User: The target is the phosphohistidine phosphatase SixA from Methylococcaceae, and the binder is a nanobody.

Target sequence: MAKTLMLLRHGKSDWEVDADDFNRPLKKRGKKAAVRIGQWMRKQKLKPGLIVTSPAVRAQTTAERASEALGFAGAEIIRDQRLYEAELADFKAVLSDCPADIGRILLVGHNPGLETLLHYLVAGIEMPDDGKLLATATLAVLTMPSDWTELNEHCAKLVSITRASSLS
Starting nanobody, the first reference: QVQLVETGGGLVQAGGSLRLSCAASGNSLNNNIVGWFRQAPGKQRELVAAIYRRGSTSYADSVKGRFTISRDNTKGSVYLQMNSLKPEDTAVYYCAALLRADPDRYRLYWGRGTQVTVSS

The two are predicted to dock like this:
Amino acid sequence: MAKTLMLLRHGKSDWEVDADDFNRPLKKRGKKAAVRIGQWMRKQKLKPGLIVTSPAVRAQTTAERASEALGFAGAEIIRDQRLYEAELADFKAVLSDCPADIGRILLVGHNPGLETLLHYLVAGIEMPDDGKLLATATLAVLTMPSDWTELNEHCAKLVSITRASSLS
Amino acid sequence: QVQLVETGGGLVQAGGSLRLSCAASGNSLNNNIVGWFRQAPGKQRELVAAIYRRGSTSYADSVKGRFTISRDNTKGSVYLQMNSLKPEDTAVYYCAALLRADPDRYRLYWGRGTQVTVSS
Repeated sequence: MAKTLMLLRHGKSDWEVDADDFNRPLKKRGKKAAVRIGQWMRKQKLKPGLIVTSPAVRAQTTAERASEALGFAGAEIIRDQRLYEAELADFKAVLSDCPADIGRILLVGHNPGLETLLHYLVAGIEMPDDGKLLATATLAVLTMPSDWTELNEHCAKLVSITRASSLS
Repeated sequence: QVQLVETGGGLVQAGGSLRLSCAASGNSLNNNIVGWFRQAPGKQRELVAAIYRRGSTSYADSVKGRFTISRDNTKGSVYLQMNSLKPEDTAVYYCAALLRADPDRYRLYWGRGTQVTVSS
């Protein structure tokens, strides 16, 4: 039975705040973009069975706002440090640690890790005209193999990439 | 329906040890992600240790080397062995487990907590 992986890059962060990288917050428009993605996911019936986020403030806030918009107000979101500055091996470990029978997972994280993972999982991705495969607040939806531990190169099919900025 | 119950808390002298236990009513905790959290008065609840579905573990820096999380698959329980306890370890300790909430999703379920007090 096929599984669904959703990859969400955090919303636009606020570089004008004097904070270290881990604590850099979202801009107002970044928070709004997260809400729009969550609303779109709800309309598309893309309700995840589990949300796992980088604990960095901008990623965690993105996950929280999207979850609220999905109808997950007060929903449990798992914070996993391995998604902060993640490499391919980190993503594999996180997914392997998820419940084996979960059908849909939303990961919220950062570039370049998310783009690296996406290129690893899906062959022949067409780059958008502006070269930004996963802009901030962009959701990729993938059809995955039936086993979260079998994350082989090009094992997935891309269903969609949706930018919050393209939603009305 | 699922209730998590923490046991093993109490008063202990600095340098001493305690073993906390977490069990679920009506469910085994085998193959579940389980975490121990703690909350001192006036502080935010913080993750102390986690054991993942496939048996890997993680620890907060403040307890690494002193605390060990483990699983007893026979009893379906999860333990936190706390050694070399310090007064700053004083807190209410909570077990949390990632359990199936409905056919489509998992959520974290929390116990009511157990008090650990470390006297100097």

Structures and binding effects here are all computed, judged from how a structure prediction model rates the interface, and none is measured. Counting sequentially along each chain, the first edit is R to K at position 100, in CDR3. What does it do?

Model: It is predicted to bind better, so K100 is carried forward. The binder's R100 forms a salt bridge with the target's D101, and K100 keeps it. Elsewhere, the binder's R107 loses its packing against E76. Both side chains are positively charged and suit an acidic partner, so the contacts don't show why lysine comes out ahead.

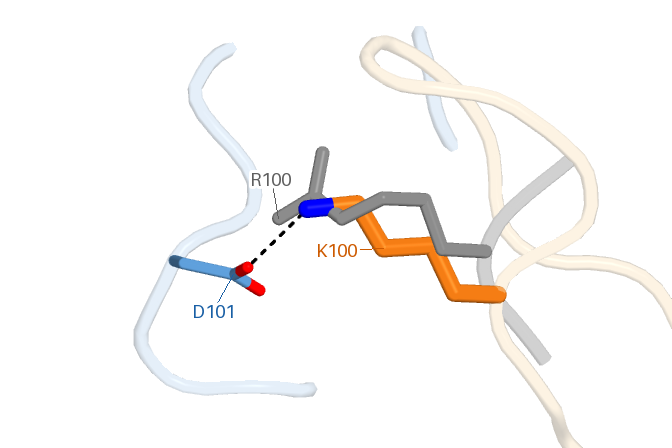
R to K at position 100, with the old side chain in gray, the new one in orange and the target's D101 in blue. Each close-up shows one of several predicted models, with close polar atoms joined by dashes; the discussion ignores those that don't recur across predictions.

User: With K100 in the reference, take Y to P at position 52, in CDR2.

Model: This variant is expected to hurt binding badly, and Y52 stays. In the reference, Y52 lies against the target's R82 and D97. The model can't place P52 with any certainty. Proline is smaller and has no aromatic ring, which probably leaves little to cover those two residues.

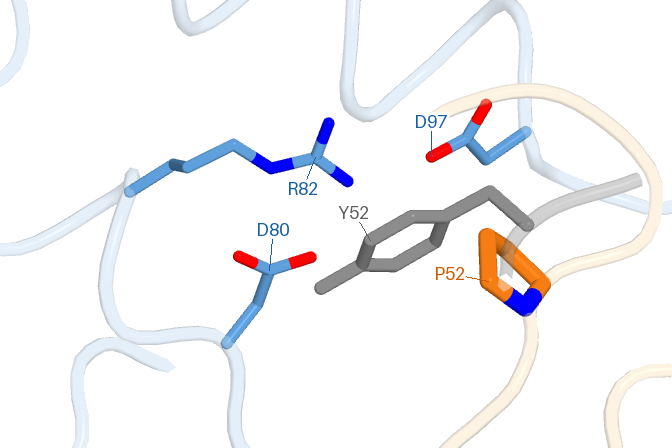
Y to P at position 52, near the target's D80, R82 and D97.

User: Next is R to N at position 105, in CDR3, where the arginine packs against the target's G49 and F72.

Model: The modelled interaction gets much stronger, and N105 joins the reference. N105 itself has no lasting contact with the target, and Y106 loses a backbone-to-backbone hydrogen bond with G49. In exchange, the binder's framework closes on the target's R79: F37 and L47 pack against it, and the backbone of R45 hydrogen-bonds to it. Those new contacts may account for the gain, though they don't show how this edit brings them about.

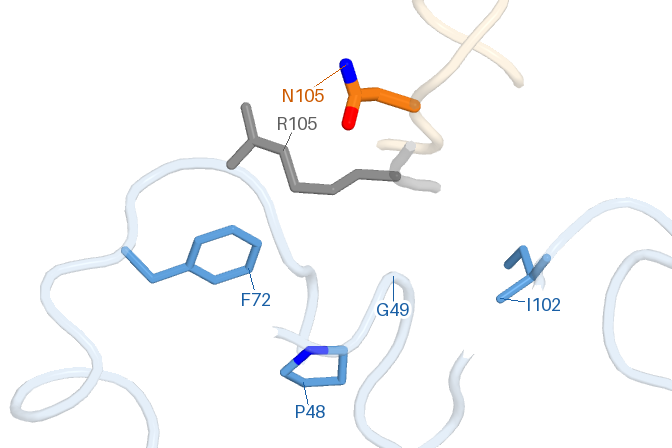
R to N at position 105, near the target's P48, G49, F72 and I102.

User: What about D to S at position 102, also in CDR3?

Model: It underperforms the reference in silico by a wide margin, so D102 is kept. Neither side chain has a steady contact with the target. The losses are elsewhere: R45's backbone hydrogen bond to R79, and R53's side-chain hydrogen bond to the backbone of D97. The edit removes a negative charge, so D102 may matter indirectly, but the contacts don't settle how.

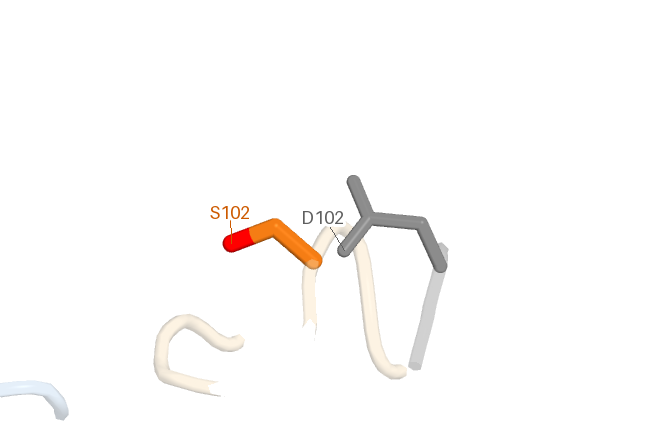
D to S at position 102, with no target residue close enough to be drawn.

User: Now L to F at position 29, in CDR1.

Model: Predicted binding is far worse, and the reference keeps L29. Neither residue touches the target steadily. The variant even gains a hydrogen bond from the backbone of L108 to E76, so the contacts leave the drop unexplained.

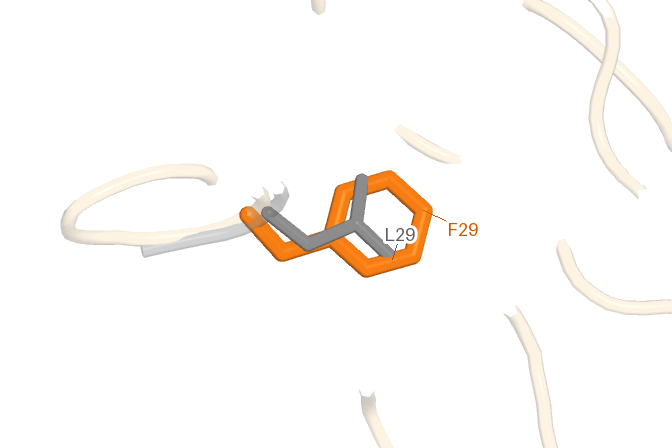
L to F at position 29, with no target residue close enough to be drawn.

User: Here is a triple edit: Y to E at position 52, R to I at position 53 and Y to L at position 106. The first two are in CDR2, the third in CDR3.

Model: Together they are expected to hurt severely, and all three are dropped. Y52 hydrogen-bonds to the target's D80 and packs on D80, R82 and D97. R53 packs on D97, and its side chain hydrogen-bonds to the backbone of S96, D97 and C98. Y106 packs on P99, D101 and I102 and hydrogen-bonds to D101. None of the replacements is placed reliably. Isoleucine and leucine have no side-chain hydrogen-bonding groups, which may contribute, but this variant can't divide the blame.

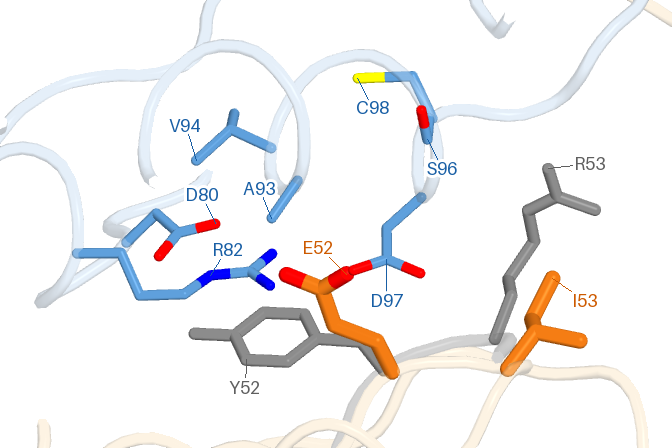
Y to E at position 52 and R to I at position 53, laid onto the earlier design's pose near the target's D80, R82, A93, V94, S96, D97 and C98.

User: Then try position 53 alone, R to G.

Model: That single edit makes the modelled interaction much weaker, so R53 remains. Its packing on D97 and its hydrogen bonds to the backbone of S96, D97 and C98 have no dependable replacement. Glycine has no side chain to offer, which likely explains much of the loss.

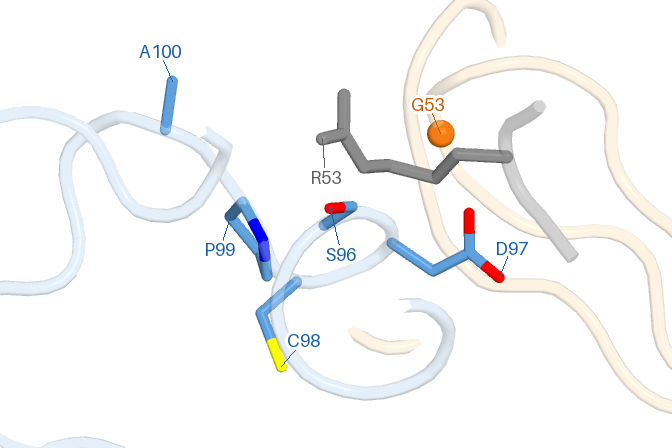
R to G at position 53, near the target's S96, D97, C98, P99 and A100.

User: Back to CDR1, with I to Q at position 33.

Model: This one outperforms the reference in silico, and Q33 is carried forward. I33 only grazes the target's D97, while Q33 lightly meets I78 and R79 instead. Glutamine is polar and may be more at ease beside R79, but contacts this faint are thin evidence for the gain.

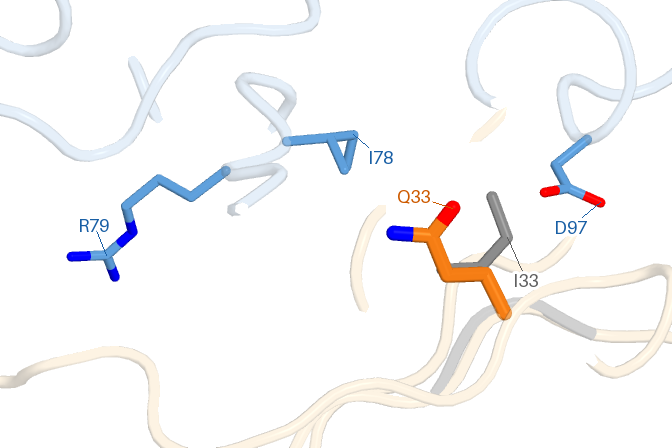
I to Q at position 33, near the target's I78, R79 and D97.

User: Another triple, on the reference that now has Q33: S to R at position 56 in CDR2, and K to R at position 100 with P to E at position 103 in CDR3.

Model: The combination is predicted to bind far worse, and the reference is unchanged. S56 hydrogen-bonds to the target's R82 and D97, and K100 holds the salt bridge with D101. P103 has no steady contact. All three new side chains are poorly defined in the model. R56 would bring a second positive charge near R82, a plausible problem, yet the three effects can't be separated.

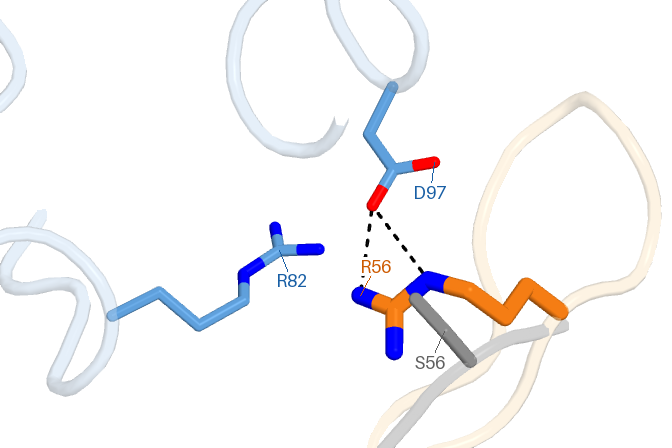
S to R at position 56, near the target's R82 and D97.

User: How does R to H at position 107, in CDR3, compare?

Model: Predicted binding gets worse, so R107 stays. R107 packs on the target's E76. H107 also packs there and adds a hydrogen bond to E76, while the binder's R54 gains one to S96. Extra contacts don't rescue the variant. Arginine's firm positive charge may simply suit acidic E76 better than histidine, which is mostly neutral.

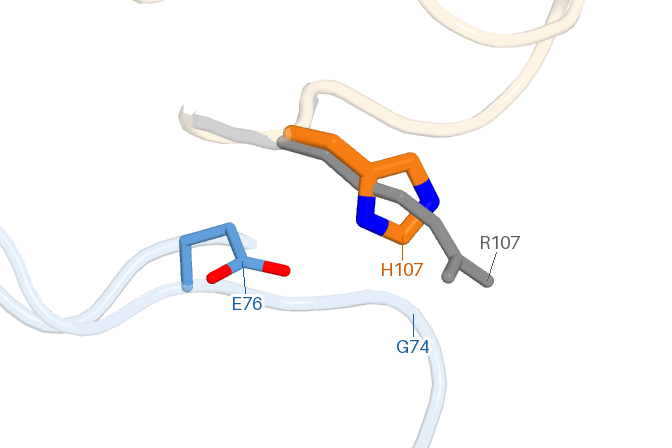
R to H at position 107, near the target's G74 and E76.

User: And its neighbor, L to W at position 108?

Model: The modelled interaction weakens greatly, and L108 is retained. Leucine packs on the target's I78, one greasy side chain against another. Tryptophan is also hydrophobic but much larger, and the model finds no trustworthy position for it. Size is the likely difficulty.

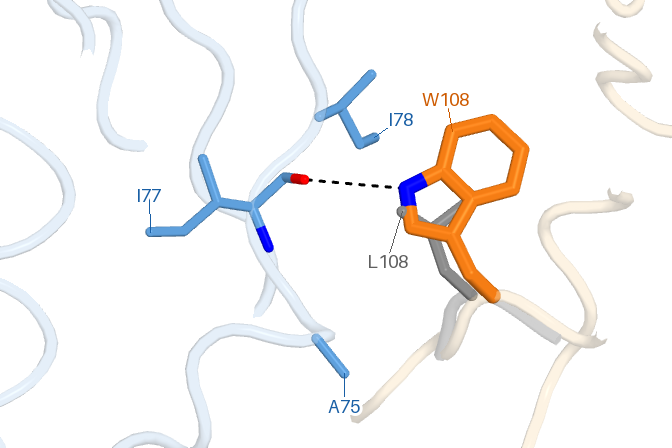
L to W at position 108, near the target's A75, I77 and I78.

User: Y to E at position 52 appeared earlier in a triple. What does it do alone?

Model: Alone, it is still expected to hurt binding severely, so Y52 holds its place. The hydrogen bond to D80 and the packing on D80, R82 and D97 are no longer reliably modelled. Glutamate lacks the aromatic ring and puts a negative charge near two acidic residues, D80 and D97, which probably repel it.

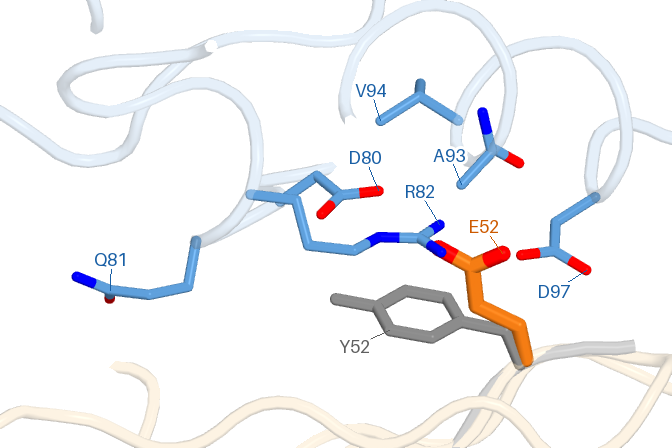
Y to E at position 52, laid onto the earlier design's pose near the target's D80, Q81, R82, A93, V94 and D97.

User: Now three edits at once: S to I at position 28 and L to F at position 29, both in CDR1, plus N to R at position 105, which restores the starting residue there.

Model: As a set they are predicted to bind better, and all three enter the reference. Positions 28 and 29 have no steady target contact before or after. N105 has none either, while R105 lightly touches E76, where opposite charges may help a little. L29F alone did badly in an earlier reference, and R105 gave way to asparagine in another, so the benefit seems to depend on context. It can't be assigned to any one edit.

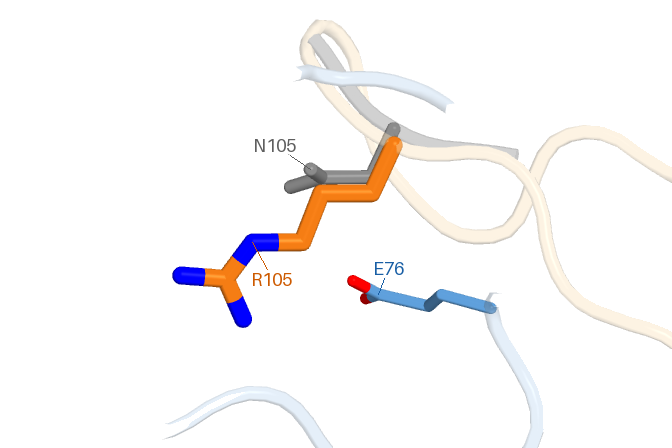
N to R at position 105, near the target's E76.

User: From that reference, consider S to F at position 58, in CDR2.

Model: It underperforms in silico, and S58 is kept. Serine just brushes the target's Q81 and R82, whereas F58 packs properly on Q81. However, F37, L47 and the backbone of R45 all lose their contacts with R79. The bulkier ring may disturb how the framework sits, costing more than it gains.

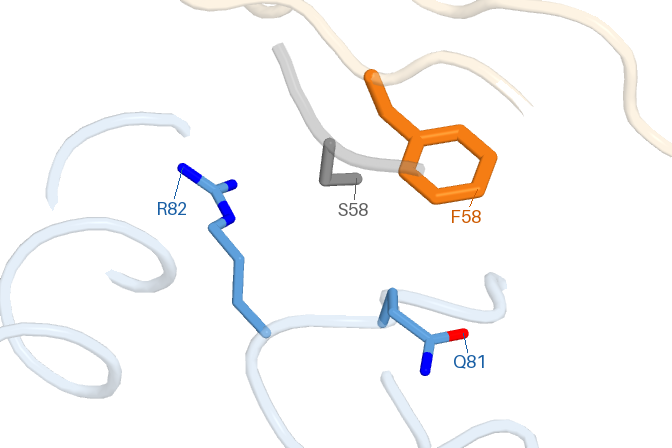
S to F at position 58, near the target's Q81 and R82.

User: Position 107 again, this time R to N.

Model: The predicted effect is again a loss, and R107 stays. N107 still packs on E76 and its side chain hydrogen-bonds to that residue's backbone. As with histidine, the likely shortfall is charge: asparagine is neutral, and E76 is acidic.

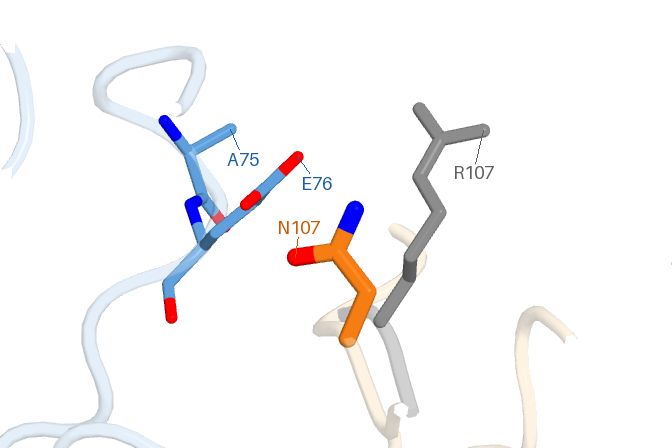
R to N at position 107, near the target's A75 and E76.

User: Does Y to S at position 59, at the edge of CDR2, matter?

Model: Hardly: predicted binding is about the same, so the reference keeps Y59. Both residues make only glancing contact with the target's Q81, which fits a position that contributes little.

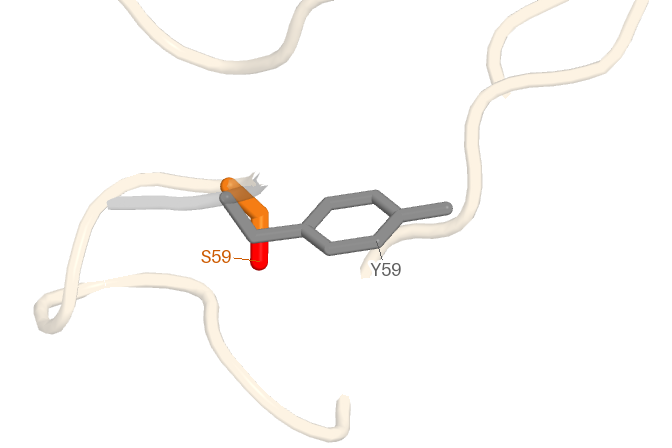
Y to S at position 59, with no target residue close enough to be drawn.

User: What of R to N at position 54, in CDR2?

Model: This variant is predicted to bind worse, and R54 remains. R54 hydrogen-bonds to S96, packs on S96 and D97, and makes a backbone hydrogen bond to D97. N54 retains only a hydrogen bond to D97. R53 also loses its bond to the backbone of S96, and S56 its bond to R82. Asparagine is shorter and uncharged, so it probably covers this acidic spot less well.

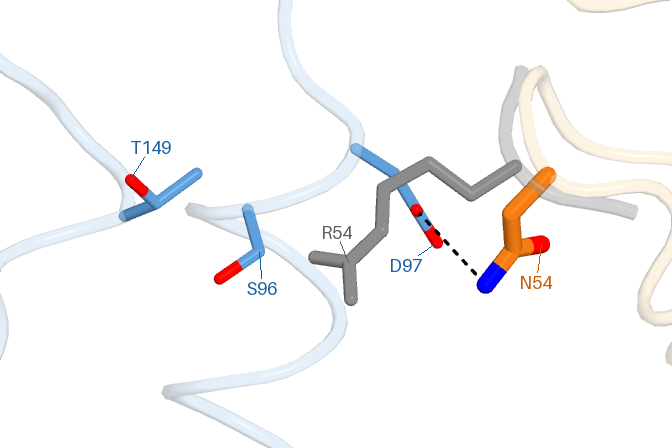
R to N at position 54, near the target's S96, D97 and T149.

User: And L to F at position 98, in CDR3?

Model: Expected binding falls sharply, so L98 stays. Both side chains pack on the target's L50, I78 and P99. L47 gains packing on Q81, but R53 loses its hydrogen bond to the backbone of S96. Phenylalanine's larger, rigid ring may fit less comfortably, although the listed contacts don't reveal it.

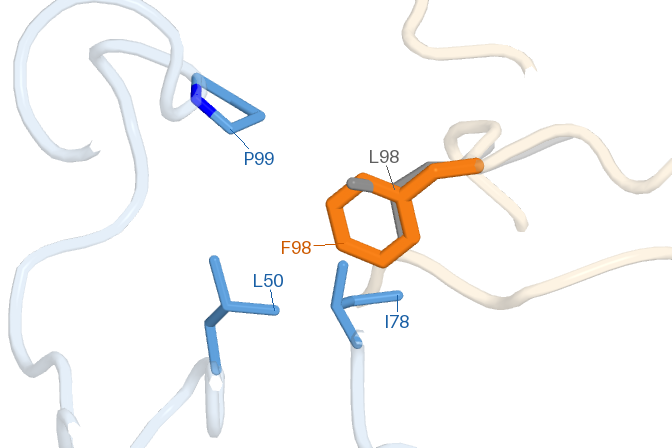
L to F at position 98, near the target's L50, I78 and P99.

User: Which design finishes best, then?

Model: The reference set by the S28I, L29F and N105R variant is the overall best, with a large predicted improvement over the start. Since position 105 is arginine again, it differs from the starting nanobody by S28I, L29F, I33Q and R100K.

Final nanobody: QVQLVETGGGLVQAGGSLRLSCAASGNIFNNNQVGWFRQAPGKQRELVAAIYRRGSTSYADSVKGRFTISRDNTKGSVYLQMNSLKPEDTAVYYCAALLKADPDRYRLYWGRGTQVTVSS

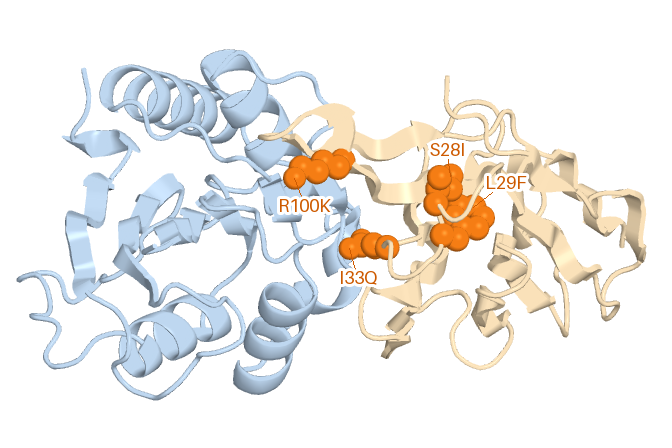
The whole final complex, with the target in pale blue, the binder in pale orange and the side chains that differ from the start as orange spheres.

User: What does this target want from a binder?

Model: The predictions favor positive and hydrogen-bonding side chains around its acidic residues, and compact hydrophobic ones around L50, I78 and P99. In CDR2, keep Y52 for D80, R82 and D97, and keep R53 and R54 for the stretch from S96 to C98. Avoid proline or glutamate at 52, glycine at 53 and asparagine at 54. In CDR3, lysine at 100 is preferred to arginine for D101, and arginine at 107 suits E76 better than histidine or asparagine. Leucine is favored at 98 and 108, where larger aromatics do poorly.

Contact isn't everything. D102 seems worth keeping though it doesn't touch the target, and a small residue at 58 is safer than phenylalanine, which coincides with losing the framework's hold on R79. Glutamine at 33 is favored for reasons the contacts barely show, and 59 tolerates serine. Positions 28, 29 and 105 remain uncertain, because their final residues were favored only as a group. The same caution covers Y106, S56 and P103, which were changed only alongside other edits.